The target is a MarR family winged helix-turn-helix transcriptional regulator from Saccharospirillum: MSEPASITPNRHLTSKEHLRLWLRLLRTTRRVESELRERLRLQFNTTLPRFDVMAALSRHPDGLKMNELSQQLKVSNGNVTGIISRLVEDGWVERIAIEGDRRATRVLLTRAGTEQFHQMAQAHEHWVDELFSSLSSQETHHMNELFAHLPTEAGPEPDSPESTTQGDTP

The starting design was a 79-residue minibinder: MTLEELKKLSAEELLAMLKAHQREMAREFFGIDGDDDINAEEFEQLLYSDFPDTAEFRAGRQLYEDIFEAYLYAIYGVD

Computed backbone of the complex, before any changes:
């Protein structure tokens, strides 16, 4: 049994270019998120985690259990509880009891919360468009295709090329 | 300190600053007391959480990001 060991001599140059790409992606992601966080603070007096919770709830009109929401957002249950309590206080979210399980609750957007989220989501979309405005439509499409081919986890076959929404994090 | 000033430091100095800054923020803003290294993933979850968004917290977060960026430049030798 023999192992194929034939490799082109270009690997050292490619590895340095991959390091540059990784650091550019990290810097760009942090700068985009920092800008979005600041605009949410200034225009809506809110935070990125609160925006993300409301976005998740907007996709689930029947509500989510707290553990489902925590898992979807990849934050601790204690952190989500604090965010939900603030959103309830502001009138954007409500808790409802689950029939047949007295200890479980679902959380969902109120009508006011849905309207507030639509305003924030619309502004957020415009901010993202502005932040990437130096890229042409063709360049944006090409980058989306390239990122769709990067491995994110071992063997994810069901991934779609368009499933990337805001980089690798919510 | 500015990012340009941080870039003049060695990777070892920057890592020590990063760990010290993490401990200071954990103590001051997250109520975590101790001298052990903090789990980086857990720390970043807290750093970008819905914690009270005061000027002091935002300044601390900015400093963390600057030190971390300078550290990456130093260890990978890019830019």
């Amino acid at each position: 049994m023999s192992e194929p060991a034939s490799i082109t001599p270009n690997r050292h140059l490619t590895s340095k270019e991959h390091l540059r790409l990784w650091l550019r992606l990290l810097r760009t992601t942090r700068r985009v998120e920092s800008e979005l966080r600041e605009r949410l603070r200034l225009q809506f007096n809110t935070t990125l985690p609160r925006f993300d919770v409301m976005a998740a709830l907007s996709r689930h009109p029947d509500g989510l259990k707290m553990n489902e929401l925590s898992q979807q957002l990849k934050v601790s249950n204690g952190n989500v509880t604090g965010i939900i309590s603030r959103l309830v206080e502001d009138g954007w979210v409500e808790r409802i009891a689950i029939e047949g399980d007295r200890r479980a609750t679902r959380v969902l957007l109120t009508r006011a919360g849905t309207e507030q989220f639509h305003q924030m989501a619309q502004a957020h979309e415009h901010w993202v468009d502005e932040l990437f405005s130096s890229l042409s439509s063709q360049e944006t499409h090409h980058m989306n295709e390239l990122f769709a081919h990067l491995p994110t986890e071992a063997g994810p076959e069901p991934d779609s090329p368009e499933s990337t929404t805001q980089g690798d994090t919510p | 300190m500015t990012l340009e000033e941080l870039k003049k430091l060695s990777a070892e100095e920057l890592l020590a600053m990063l760990k010290a800054h993490q401990r200071e923020m954990a103590r001051e803003f997250f109520g975590i007391d101790g001298d052990d290294d903090i789990n980086a993933e857990e720390f970043e979850q807290l750093l970008y959480s819905d914690f009270p968004d005061t000027a002091e917290f935002r300044a601390g977060r900015q400093l963390y990001e600057d030190i971390f960026e300078a550290y990456l430049y130093a260890i990978y030798g890019v830019d």

The target's site was largely helical, with a hydrophobic patch (Leu19, Trp22, Leu23) followed by a run of arginines (Arg27, Arg30, Arg37, Arg41, Arg50). The binder met it mainly through helices 3 and 4 and nearby loops. All structures and binding outcomes here were computed, and none was measured. Mutations always refer to the binder.

## Ser49Gln and Leu72Ile

Loop residue Ser49 grazed target Pro49 and Asn79, while Leu72 in helix 4 rested on target Leu23. The variant ranked worse than the starting design. It gave no reliable pose, leaving the cause unclear.

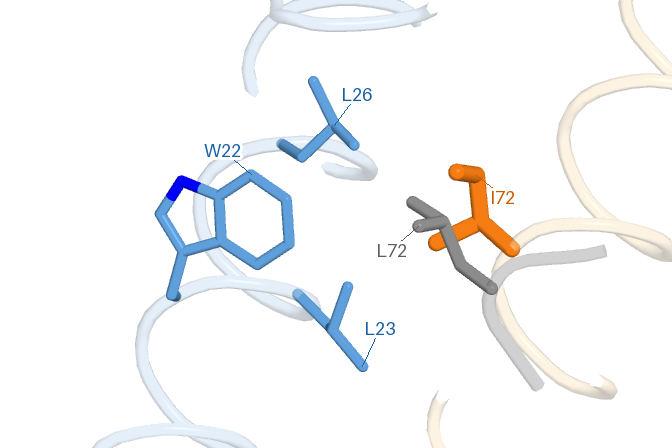
Leu72Ile near target Trp22, Leu23 and Leu26, with the old side chain gray, the new one orange and target residues blue. Only one of the repeated predictions is pictured each time, with dashes for its possible hydrogen bonds; a bond that most other predictions lack is treated as absent in the text.

## Asp50Asn and Arg61Phe

Loop residue Asp50 hydrogen-bonded to target Thr47 and formed a salt bridge with target Arg50. Arg61 in helix 4 lay against the like-charged target Arg37. This pair underperformed in silico. Its placement was uncertain, but neutral asparagine cannot form a salt bridge, which may have contributed.

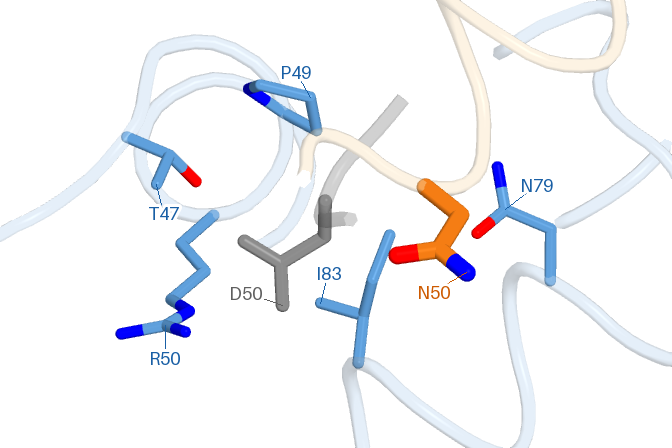
Asp50Asn laid onto the earlier design's pose, near target Thr47, Arg50 and Ile83.

## Tyr48Trp and Glu65Ser

Tyr48 in helix 3 leaned on target Arg37, and Glu65 in helix 4 brushed target Arg30. Predicted binding was worse. With no dependable pose, neither the larger ring nor the lost charge could be singled out.

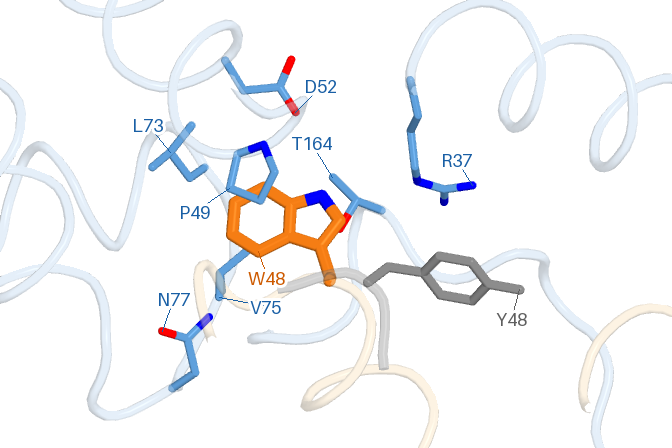
Tyr48Trp near target Arg37, Pro49 and Leu73.

## Ala40Ser and Phe68His

Ala40 in helix 3 had no lasting target contact, while Phe68 in helix 4 lay against target Arg30. The variant ranked far better and became the best design so far.

His68 hydrogen-bonded to target Arg30, Ser40 stayed off the interface, and binder Val78 lost its packing against target Arg20. A ring that can accept a hydrogen bond plausibly suits arginine, although the two mutations were not tested separately.

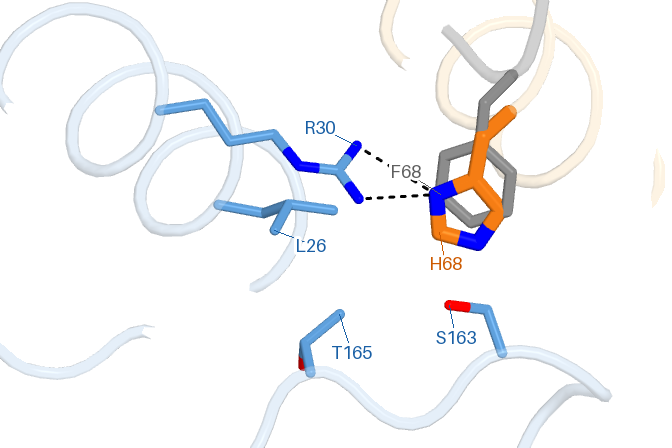
Phe68His near target Leu26 and Arg30.

## Asn39Asp and Val78Ile

Both positions were in loops: Asn39 had no stable target contact, and Val78 skimmed target Lys16, Leu19, Arg20 and Leu23. The ranking was essentially unchanged, and neither mutation was kept. Ile78 packed more fully against the last three, and binder Asp50 gained a salt bridge to target Arg86, yet these contacts brought no clear predicted benefit.

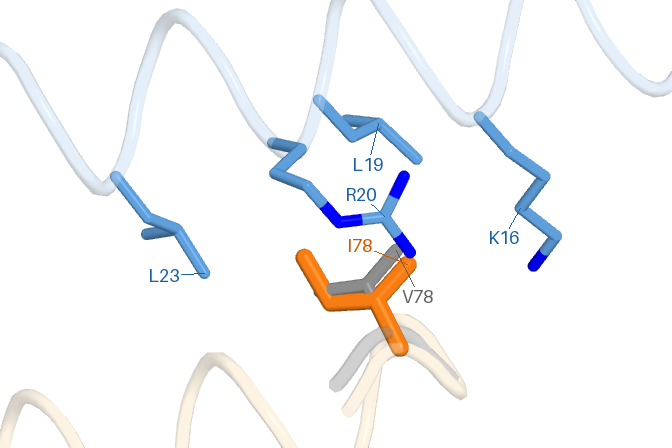
Val78Ile near target Lys16, Leu19, Arg20 and Leu23.

## Glu65Gln and Tyr71Lys

In helix 4, Glu65 now rested against target Arg30, while Tyr71 made no consistent contact. This variant was predicted to bind far worse. No trustworthy pose emerged, but both changes made the binder more positive, probably a poor match for an arginine-rich surface.

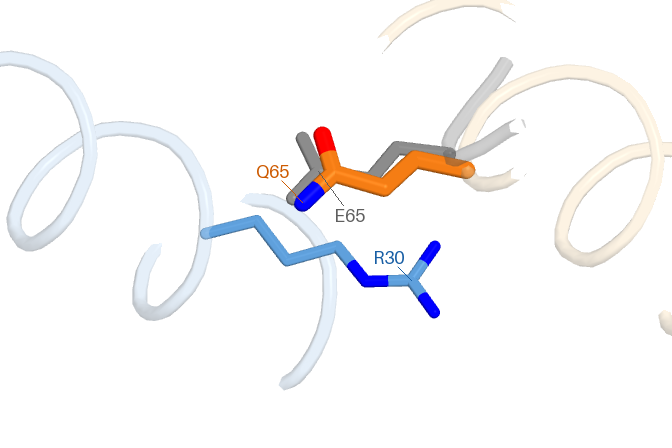
Glu65Gln beside target Arg30.

## Lys19His and Ser49Trp

Lys19 in helix 2 was off the interface, and Ser49 lightly touched target Pro49 and Asn79. The pair underperformed in silico by a wide margin.

Trp49 packed broadly, reaching target Val53, Leu73, Val75 and Ile83 as well. However, the pose shifted: binder Asp50 lost its contacts with target Thr47 and Arg50, and binder Glu44 lost its salt bridge to target Arg30. The bulky ring may have made room for itself at the expense of these polar contacts.

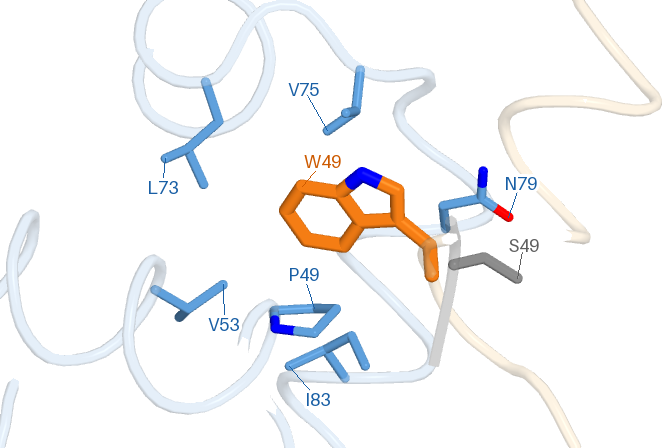
Ser49Trp among target Pro49, Val53, Leu73, Val75, Asn79 and Ile83.

## His68Tyr and Glu69Gln

His68 hydrogen-bonded to target Arg30, while its helix 4 neighbor Glu69 formed a salt bridge with that arginine and touched target Arg27. The result ranked far worse.

In a shifted pose, Tyr68 merely packed against target Arg30 and Pro170, and Gln69 hydrogen-bonded to the backbone of target Leu23. Losing both polar links to Arg30 likely outweighed a new salt bridge between binder Asp79 and target Arg20.

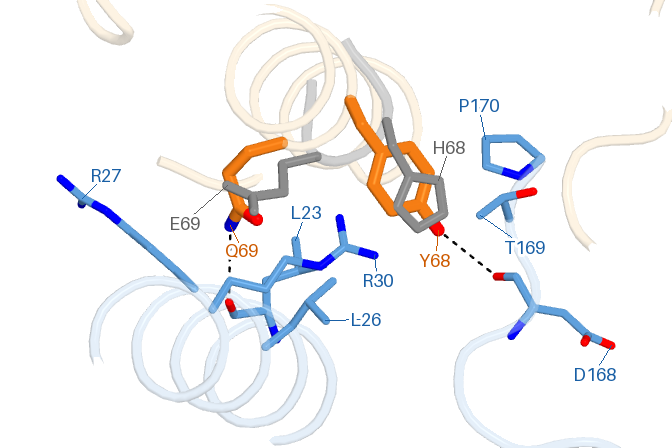
Glu69Gln and His68Tyr near target Leu23, Arg27, Arg30 and Pro170.

## Leu72Met and Ile75Met

Leu72 sat against target Leu23, while Ile75, a helical turn away, had no regular contact. Binding was predicted to be worse. Met72 also reached target Trp22 and Leu26, and Met75 stayed out of contact. The binder moved, gaining the salt bridge from Asp79 to target Arg20 but losing one from Arg58 to target Glu38, perhaps a costly exchange.

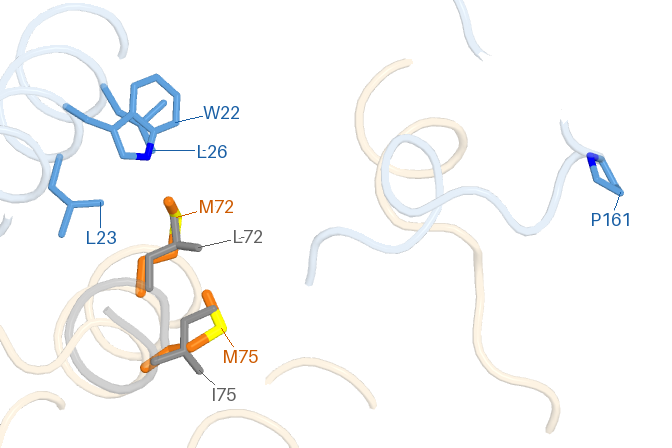
Leu72Met and Ile75Met, shown with target Trp22, Leu23 and Leu26.

## Leu72Phe and Val78Ile

Leu72 contacted target Leu23, and Val78 sat loosely over the same patch. Together the mutations ranked far worse. Both new side chains touched target Leu23, Phe72 also met target Asp168, and the altered pose lacked the salt bridge from binder Glu69 to target Arg30. Since Val78Ile had been tolerated earlier, the rigid phenylalanine ring was the likelier cause.

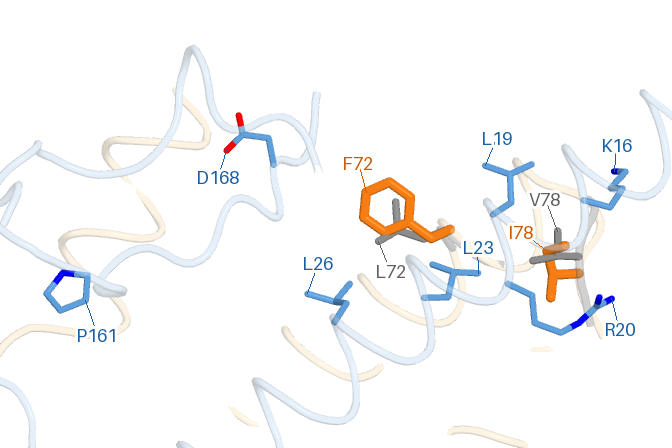
Leu72Phe and Val78Ile near target Leu19, Leu23 and Asp168.

## Ser49Gly and Phe51Thr

These loop positions flanked binder Asp50. Ser49 grazed target Pro49 and Asn79, and Phe51 had no persistent contact. The variant outperformed the best design so far in silico and replaced it.

The pose shifted, with Gly49 just brushing target Pro49 and Thr51 brushing target Thr47. Such faint contacts explain little, though smaller residues may have let the loop settle more comfortably.

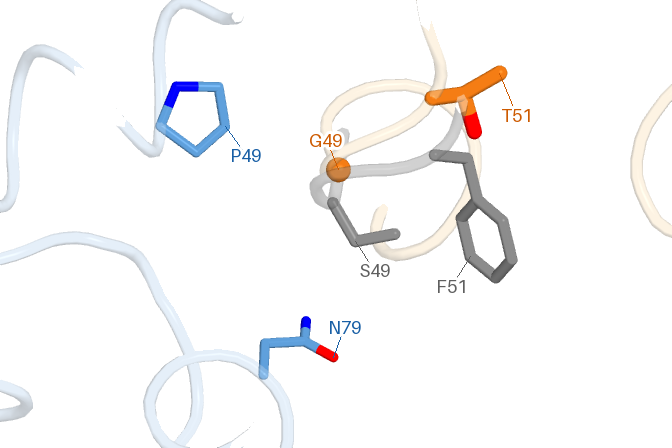
Ser49Gly near target Pro49 and Asn79.

## Leu3Ile and Leu72Ile

Leu3 in helix 1 now lay against target Arg27, and Leu72 remained on target Leu23. The variant was predicted to bind much worse.

Ile3 lost contact, while Ile72 added target Trp22. As the binder moved, its Tyr76 swapped target Leu23 for Trp22, and its Asp66 lost salt bridges to target Arg27 and Arg31. Isoleucine branches closer to the backbone than leucine, which may have disturbed the fit at either position.

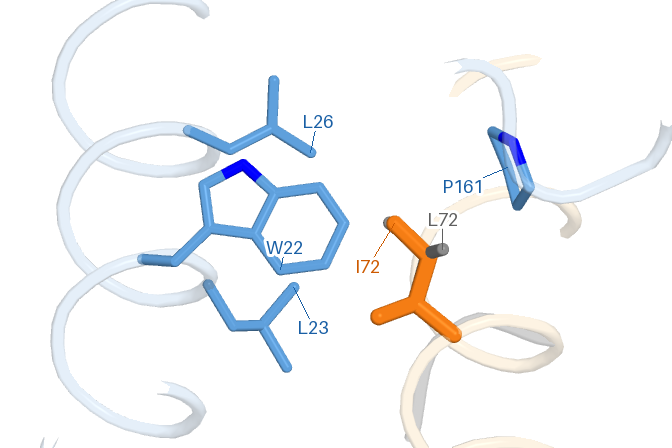
Leu72Ile near target Trp22, Leu23 and Leu26, with the old binder laid onto the new pose.

## Leu3Glu and Arg61Gln

Leu3 touched target Arg27, and Arg61 hydrogen-bonded to target Ser34 while lying near target Arg37. This combination ranked worse. Glu3 formed a salt bridge with target Arg27, but binder Asp66 lost its bridges to target Arg27 and Arg31, suggesting competition between the acids. Gln61 only grazed target Arg37 and lacked the hydrogen bond to Ser34.

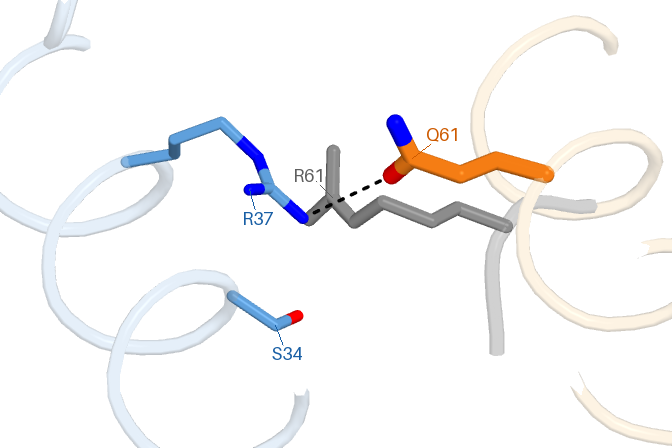
Arg61Gln near target Ser34 and Arg37.

## Phe57Ile and Val78Ile

Phe57 in helix 4 had no sustained target contact, while Val78 now rested on target Lys16 and Leu19. Predicted to bind better, this variant became the best design so far.

The pose shifted, and Ile78 added target Arg20, while Ile57 stayed off the interface. Val78Ile had not improved the ranking before, so the gain may have depended on Phe57Ile or on the altered loop around position 50.

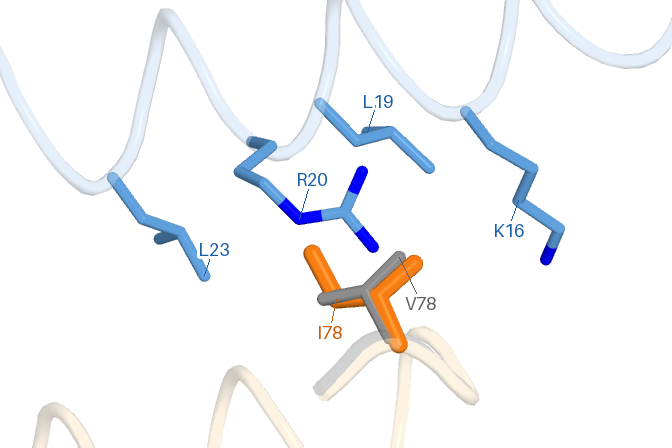
Val78Ile near target Lys16, Leu19, Arg20 and Leu23, with the old binder laid onto the new pose.

## Arg61Leu and Tyr71Arg

Arg61 still hydrogen-bonded to target Ser34 near Arg37, and Tyr71 remained out of contact. The variant underperformed heavily in silico.

Leu61 scarcely reached target Arg37, and Arg71 found no partner. Despite new contacts from binder Asp53 and Ile78, binder Leu3 left target Arg27 and Glu69 lost its bridge to target Arg30. These losses and the missing hydrogen bond to Ser34 probably outweighed any relief from charge repulsion.

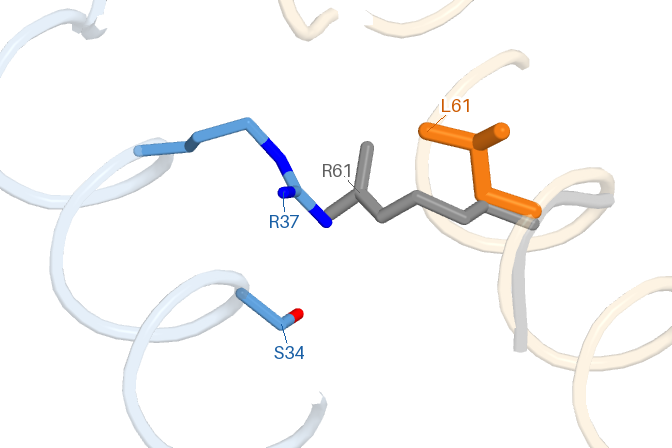
Arg61Leu near target Ser34 and Arg37.

## What the predictions favor

The best design overall carried Ala40Ser, Ser49Gly, Phe51Thr, Phe57Ile, Phe68His and Val78Ile. It ranked far better than the start and had a confidently predicted interface.

Its sequence was: MTLEELKKLSAEELLAMLKAHQREMAREFFGIDGDDDINSEEFEQLLYGDTPDTAEIRAGRQLYEDIHEAYLYAIYGID

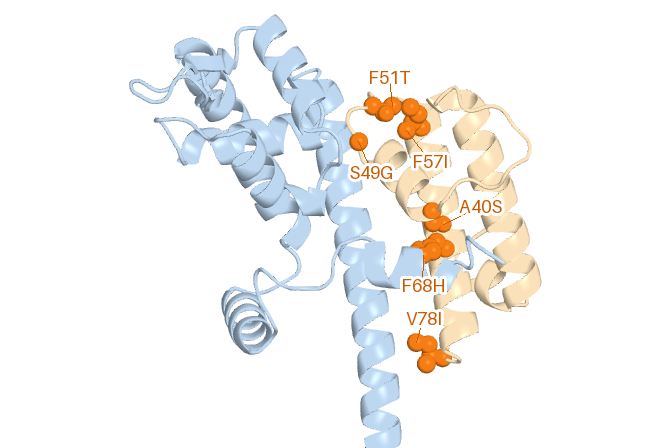
The final complex, with the target pale blue, the binder pale orange and side chains that differ from the start as orange spheres.

The predictions favor acids facing the target's arginines: binder Glu44 and Glu69 at Arg30, Asp66 and Glu69 at Arg27, and Asp50 at Arg50. They also favor a hydrogen-bonding ring, binder His68, at target Arg30 and a small residue at binder position 49. Long basic side chains have a place too, with binder Arg58 at target Glu38 and Arg61 at target Ser34.

The target's patch around Leu19 and Leu23 is covered by binder Leu72, Tyr73, Tyr76 and Ile78, while binder Tyr48 rests on target Arg37. With the caveat that every mutation was tested in a pair, the predictions argue against neutralizing the interface acids, enlarging position 49, replacing Leu72 or Arg61, or adding positive charge at position 71. Extra packing did not pay when it came with the loss of established polar contacts.